# Minibinder design against a bacterial ATP synthase epsilon chain

Target sequence: MRLTILSPRGKLLDSEVDSLIMPFKKGYIGIKNNHQSMTGLIMPGALWVKNKNKEEVRFVSNGFAEVKDNEILLLTDASEEKSKIDMKRAEESLKRAKARLLERDSNKKRAEESLKRAKARLDVVKGEFLNVVK

Starting binder, 93 residues: SDEVLEELEKLLYELKGEGVDREDIEDILQEVYSYFKFGPESPEDLIKKIRKLLKKKGYSDEEIEIIIELVKDVLERLEDDDDDDDDDDDDDD

Modelled complex:
Amino acid sequence: MRLTILSPRGKLLDSEVDSLIMPFKKGYIGIKNNHQSMTGLIMPGALWVKNKNKEEVRFVSNGFAEVKDNEILLLTDASEEKSKIDMKRAEESLKRAKARLLERDSNKKRAEESLKRAKARLDVVKGEFLNVVK
Amino acid sequence: SDEVLEELEKLLYELKGEGVDREDIEDILQEVYSYFKFGPESPEDLIKKIRKLLKKKGYSDEEIEIIIELVKDVLERLEDDDDDDDDDDDDDD
């Protein structure tokens, strides 16, 4: 399969892959060769990528994906390899989002979205998503 | 922000319906996505950029204008959004 990841800043990835696990809004979905055509919104989460004997994980933000004819197109606001995630910065973002959810007149929807992104980054860097998905 | 992504999905299928090459679709989607995320350009500058890209790729003037109308439709649907209290306190980007 071919995976292409596009962001507002440019193309982040374009490579051959054997299998994916993707964080669709309705849940994590495993994708292998000859998967049926589908599209859907992507939630902040882990993108697990297997190519040959290599298994890699990266963060993906809000997005949209199309799976068709062994081609996967992912549009996302951001994507980062596990090794490039700043854990301390993600922890600080998590704290700020939680504090905003406790404020009476804060924008709760925006705070909830920020919480999802920060939590997803932390899950990727800590490896915790792999135990849940599996 | 889900509205932008949904419009990009619609644009993808519209461009496929017009027979635009996959790699050119990717370039168009990326330019439109960048415009809505960063917004330093005017709609006219975005259109000019896409037109220039398609001319370099050898599309006819007729094909280019069809594609430009599809992009303009996306711009019109999203411009009355009053969107984006985007802020940087999330440290997403």

The site lay mainly on the target's strands and adjoining loops. The binder's first helix covered target F64, L73 and L75, with polar contacts at T39 and E66, while its second ran along the target segment from L6 to K11 and reached D77. An aspartate tail on the binder lay near target arginines, including R89, R96, R117 and R121.

All structures and binding outcomes described here were computed, not measured. Each design was compared with the working design, the best one up to that point. Edits always refer to binder residues.

## 1. Q30L/S34E/D89E

Q30L/S34E/D89E gave a much lower predicted affinity. On the second helix, leucine at 30 exchanged hydrogen bonds to the backbone of target S7 and P8 for packing against L6, keeping contact with G10. Glutamate at 34 lost serine's hydrogen bond to the P8 backbone, while tail residue E89 gained a salt bridge to target R100. A long, charged side chain may fit poorly at 34, but the edits were not tested separately.

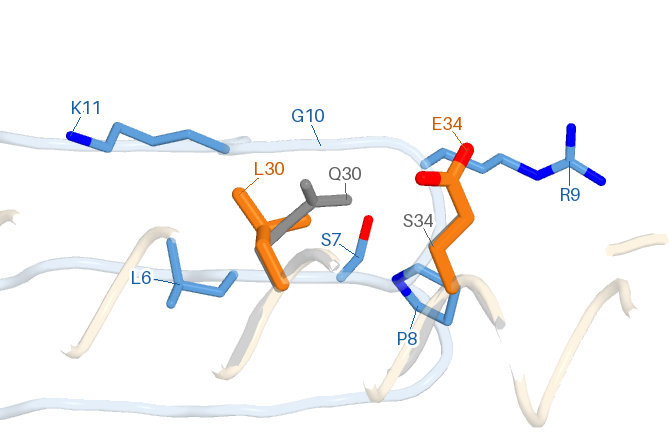
Q30L and S34E beside target L6 to K11, with old side chains in gray, new ones in orange and target residues in blue. In every panel, a dashed line is a polar contact in that particular model; only those that persist from model to model count as bonds in the text.

## 2. L8R

With L8R, predicted affinity fell sharply. The leucine, on the first helix, had rested against target L75, and the arginine variant could not be placed reliably on the target. Putting a charge into a hydrophobic contact is a plausible cause.

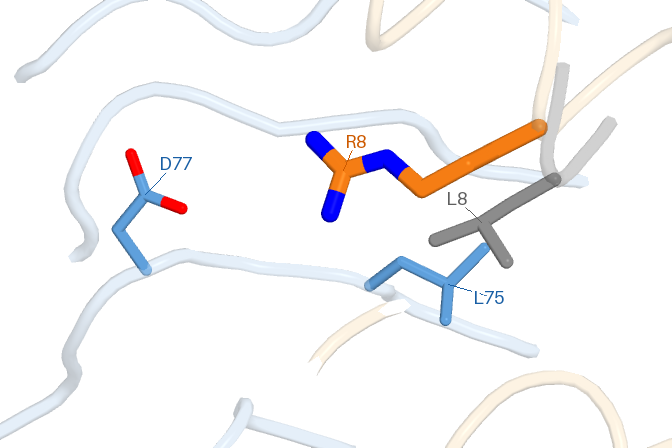
L8R with target L75 and D77.

## 3. Y33H

Y33H had a positive predicted effect and became the working design. On the second helix, histidine kept tyrosine's contacts with target P8, L75 and T76 and its hydrogen bond to D77, but gave up the S7 contact and the bonds to the T76 and D77 backbone. The smaller ring may fit more easily while still serving the carboxylate. Elsewhere, binder Q30 lost its bond to target S7, and the tail rearranged its salt bridges.

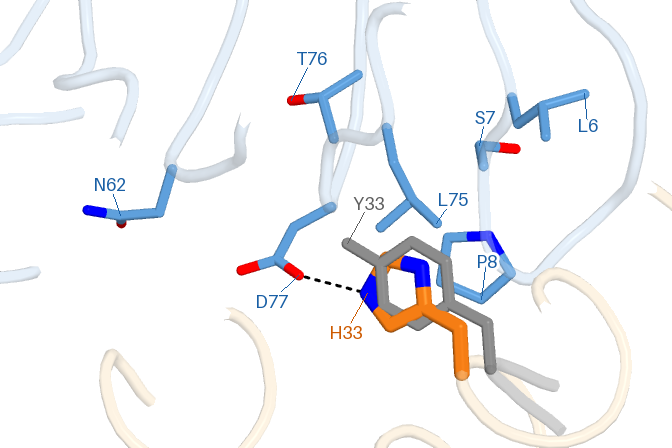
Y33H among target residues including P8, L75, T76 and D77.

## 4. E9A

Predicted affinity was lower with E9A. Alanine on the first helix still touched target F64 but could not make glutamate's hydrogen bond to T39, and the tail lost salt bridges to target R110 and R117. A methyl group may be too short to cover this partly polar surface.

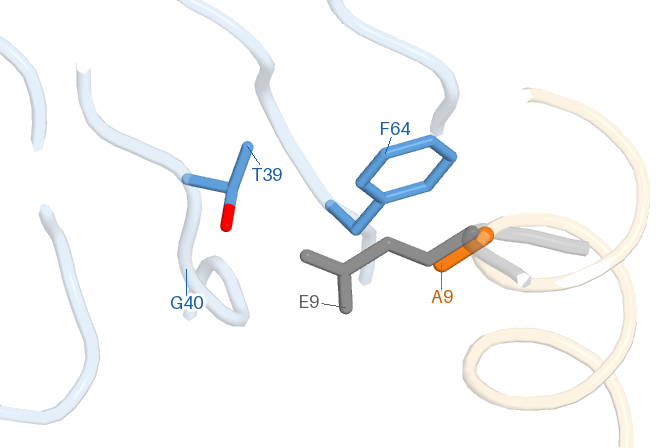
E9A with target T39, G40 and F64.

## 5. L5E/E6D/D91R

The predicted effect of L5E/E6D/D91R was strongly negative. On the first helix, glutamate at 5 lost leucine's contact with target N62 and put a negative charge near D77, while position 6 only grazed target L41 before and after. In the tail, arginine at 91 gave up salt bridges to target R117 and R121. Either new charge could be unfavorable, and their effects could not be separated.

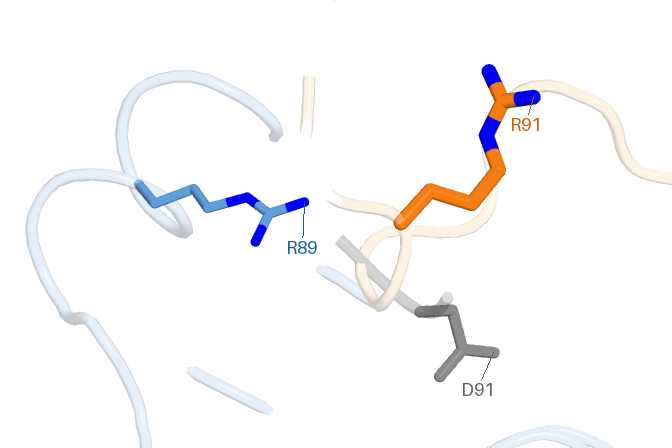
D91R near target R89, with the old binder overlaid on the new pose.

## 6. D90E

D90E left predicted affinity about the same. The tail aspartate had only brushed the target, whereas glutamate formed a salt bridge to target R100 and backbone hydrogen bonds to R89 and R96. Binder D89 lost its bridge to target R117, so the tail may simply have traded partners.

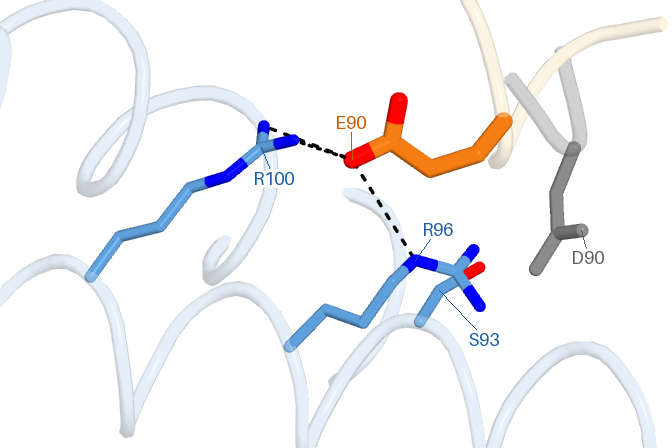
D90E near target S93, R96 and R100, with the old binder overlaid on the new pose.

## 7. D92K

For D92K, the predicted effect was neutral. The aspartate had no lasting partner, and lysine made a backbone hydrogen bond to target R89 as binder D90 gained bridges to target R117 and R121. Tolerance of a charge reversal suggests that this tail position did not need an acid.

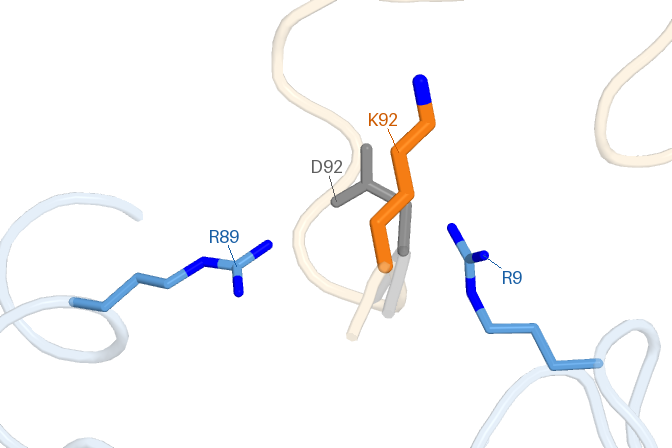
D92K with target R9 and R89.

## 8. F36V/L75I/D86W

Predicted affinity was essentially unchanged by F36V/L75I/D86W. Binder positions 36 and 75, on the second and fourth helices, stayed out of regular contact with the target. In the tail, tryptophan at 86 still lay against target R110, with a backbone hydrogen bond replacing the salt bridge. That bridge appeared dispensable in this combination.

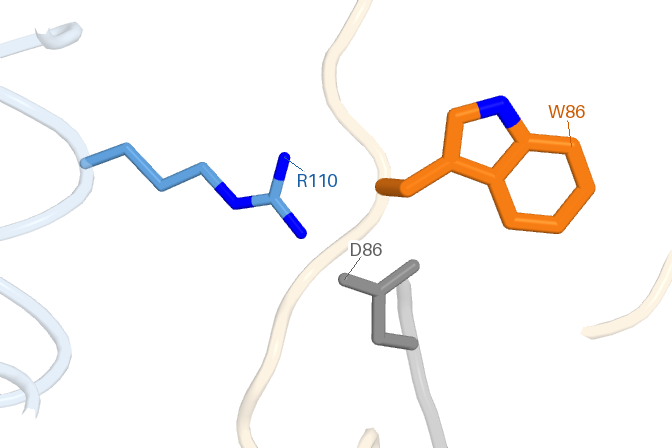
D86W beside target R110, with the old binder overlaid on the new pose.

## 9. L8F

L8F lowered predicted affinity. Phenylalanine kept the contact with target L75 and added one with F64, while binder D89 gained a bridge to target R100. These contacts do not explain the decline. Taken with L8R, it suggests that shape matters here as well as hydrophobicity.

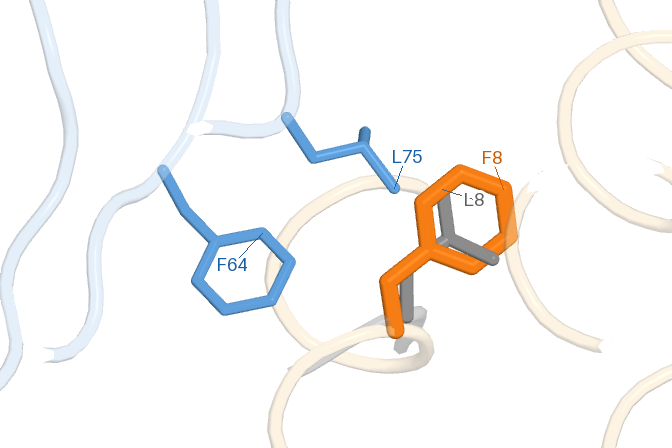
L8F with target F64 and L75.

## 10. Y13F/K16R/D86N

Y13F/K16R/D86N made no clear difference to predicted affinity. The conservative first-helix edits preserved the main contacts: position 13 still touched target T39, and position 16 still paired with E66. Asparagine at 86 lost the salt bridge to target R110, and other tail bridges shifted, at no evident net cost.

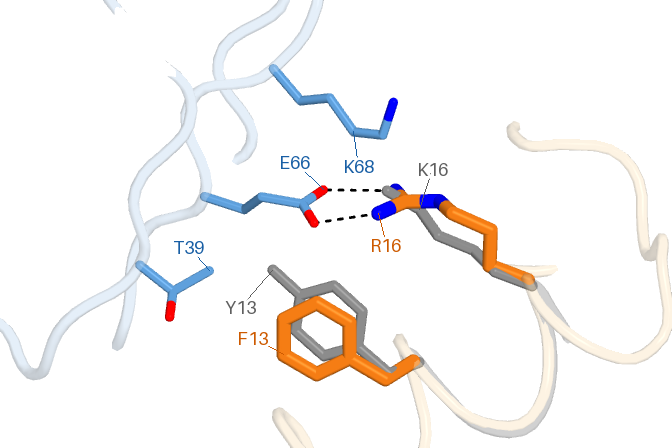
Y13F and K16R with target T39, E66 and K68.

## 11. K37R/D91L/D92N

Predicted affinity was higher with K37R/D91L/D92N, and all three edits joined Y33H in the working design. On the second helix, arginine at 37 retained lysine's contact with target P8 and salt bridge to D77. In the tail, leucine at 91 exchanged bridges to target R117 and R121 for a backbone hydrogen bond to R9, and asparagine at 92 made only glancing contacts. Binder E9 now touched target T39 without a hydrogen bond. The contacts offer no clear explanation, and no single edit can be credited.

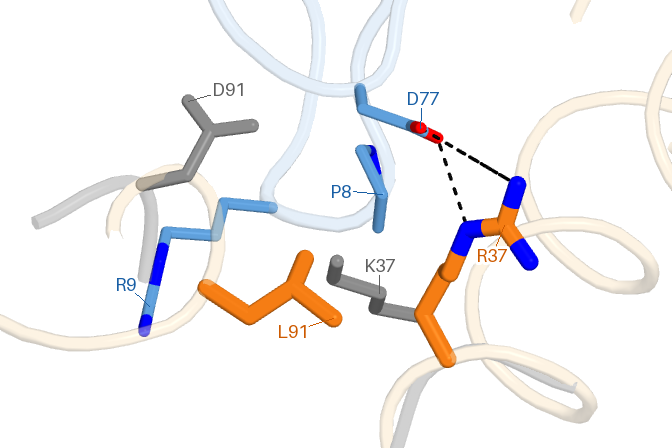
K37R and D91L with target P8, R9 and D77, the old binder overlaid on the new pose.

## 12. L12I/R22M/L29Q

L12I/R22M/L29Q had a large negative predicted effect, and the binding arrangement became uncertain. Previously, L12 on the first helix had lain against target F64 and E66, while on the second R22 had paired with target E71 and L29 had touched target L75. Altered branching at 12, lost charge at 22 or added polarity at 29 could each have contributed.

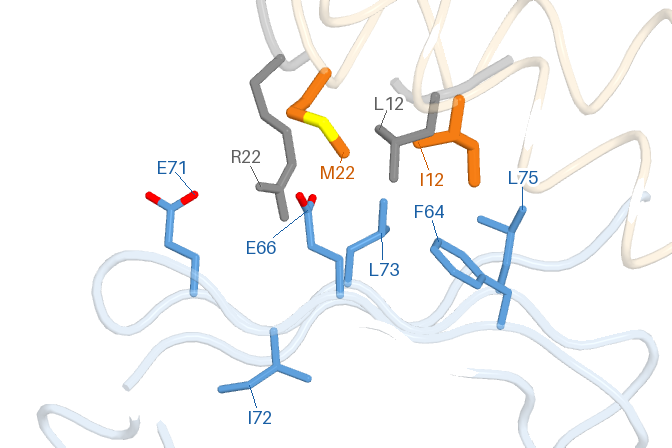
L12I and R22M with target residues including F64, E66, E71 and L73.

## 13. L12R

On its own, L12R gave a lower predicted affinity. Arginine kept leucine's contacts with target F64 and E66, reached L73 and formed a salt bridge to E66. However, binder E9 and Y13 both lost contact with target T39. The longer, charged side chain may have disturbed the seating of the first helix by more than the bridge repaid.

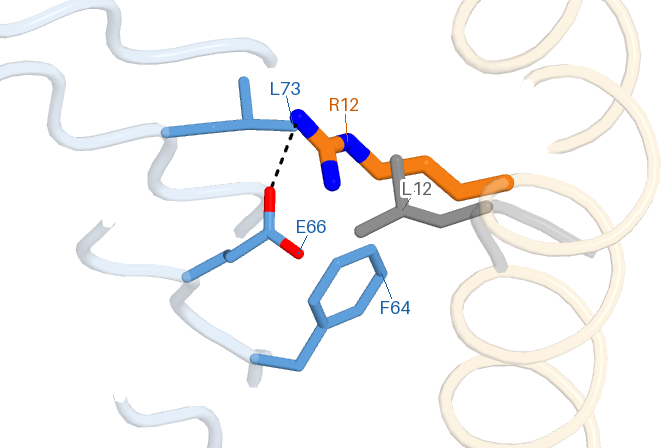
L12R with target F64, E66 and L73.

## 14. Q30I

The predicted effect of Q30I was positive, and the edit was carried into the working design. Isoleucine gave up glutamine's hydrogen bond to the backbone of target P8, kept the G10 contact and added packing against L6. This patch seems to suit a compact hydrophobic side chain. Leucine made similar contacts in design 1, so that design's decline may have come from its other edits or from leucine's different shape.

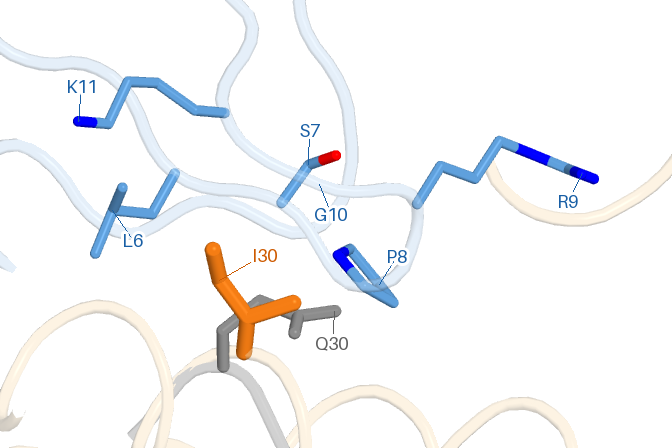
Q30I beside target L6 to K11.

## 15. D89Q

With D89Q, predicted affinity held about steady. The tail aspartate had only skimmed the target's helices, and glutamine settled against target R89 and R121. Neither the lost charge nor the closer contact seemed to matter much.

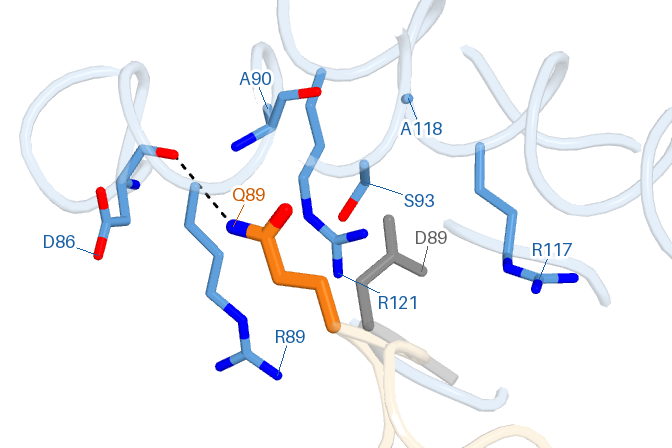
D89Q among target residues including R89, S93, R117 and R121.

## 16. E9N/I30F/D90E

Predicted affinity was far lower for E9N/I30F/D90E. Asparagine at 9 still touched target F64. Phenylalanine at 30 moved off target L6 toward P8 and R9, and binder S34 lost its hydrogen bond and contact with P8. Glutamate at 90 kept the bridge to target R117 but lost its links to S61, D77, A78 and R121. Crowding by the ring is one possible cause, though no edit was isolated here, and D90E had been neutral only in an earlier background.

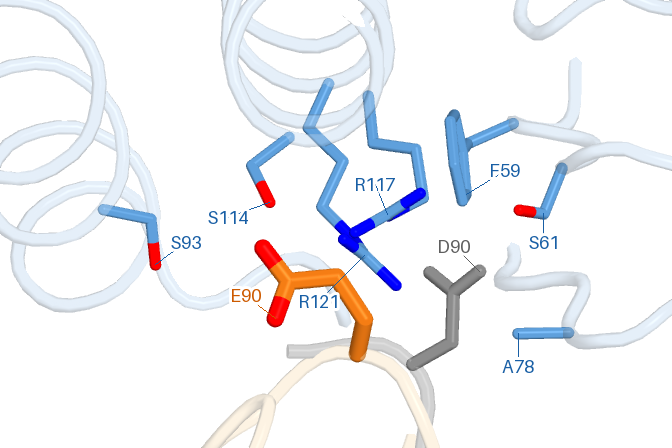
D90E among target residues including S61, A78, R117 and R121.

## 17. E9Y

E9Y had a negative predicted effect. Tyrosine kept the contact with target F64 and reached T39, but binder L8 came away from target L75, and binder L12 from target F64 and E66. The bulky ring may have propped the first helix off its hydrophobic seat.

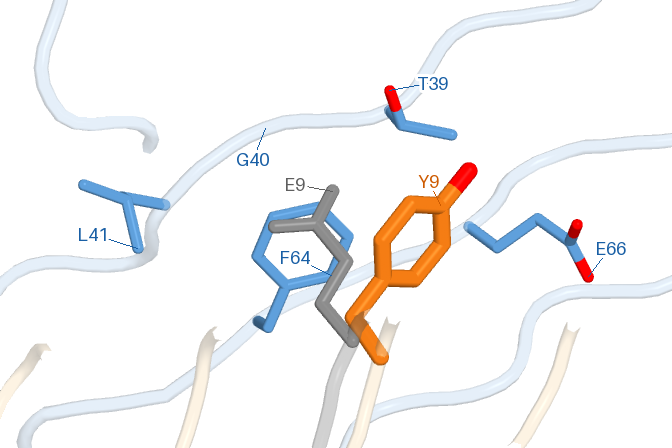
E9Y with target residues including T39, F64 and E66.

## The final design and what the target wants

Design 14 was the best overall, carrying Q30I/Y33H/K37R/D91L/D92N. Its predicted affinity was much higher than that of the starting binder, and its interface was modelled with confidence.

Final sequence: SDEVLEELEKLLYELKGEGVDREDIEDILIEVHSYFRFGPESPEDLIKKIRKLLKKKGYSDEEIEIIIELVKDVLERLEDDDDDDDDDDDLND

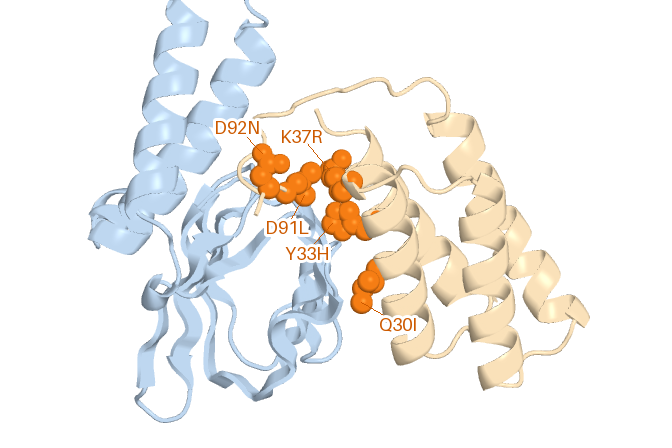
The final complex, with the target in pale blue, the binder in pale orange and side chains that differ from the start as orange spheres.

On the first helix, the predictions favored leucine at binder positions 8 and 12, against target L75, F64 and L73. They argued against arginine at either position and phenylalanine at 8. At 9, glutamate fared better than tiny alanine or bulky tyrosine, suggesting a need for moderate length and flexibility. Around this core, the favored designs kept an aromatic residue at 13 near target T39 and a basic one at 16 facing target E66.

On the second helix, the predictions favored isoleucine at 30 against target L6 and G10, and histidine at 33 between target P8 and D77, with a basic residue at 37 also pairing with D77. Binder L5, R22, L29 and S34 are reasonable to keep, although they were changed only in combinations. Binder E26 and F38 contacted target K11 and the P8–R9 loop, respectively, but were never varied.

The acidic tail faced the target's arginines yet switched partners readily, and edits confined to it were predicted to be neutral. Overall, the predictions favored a close fit of both helices over extra tail salt bridges, and disfavored added charge or bulk in the hydrophobic core.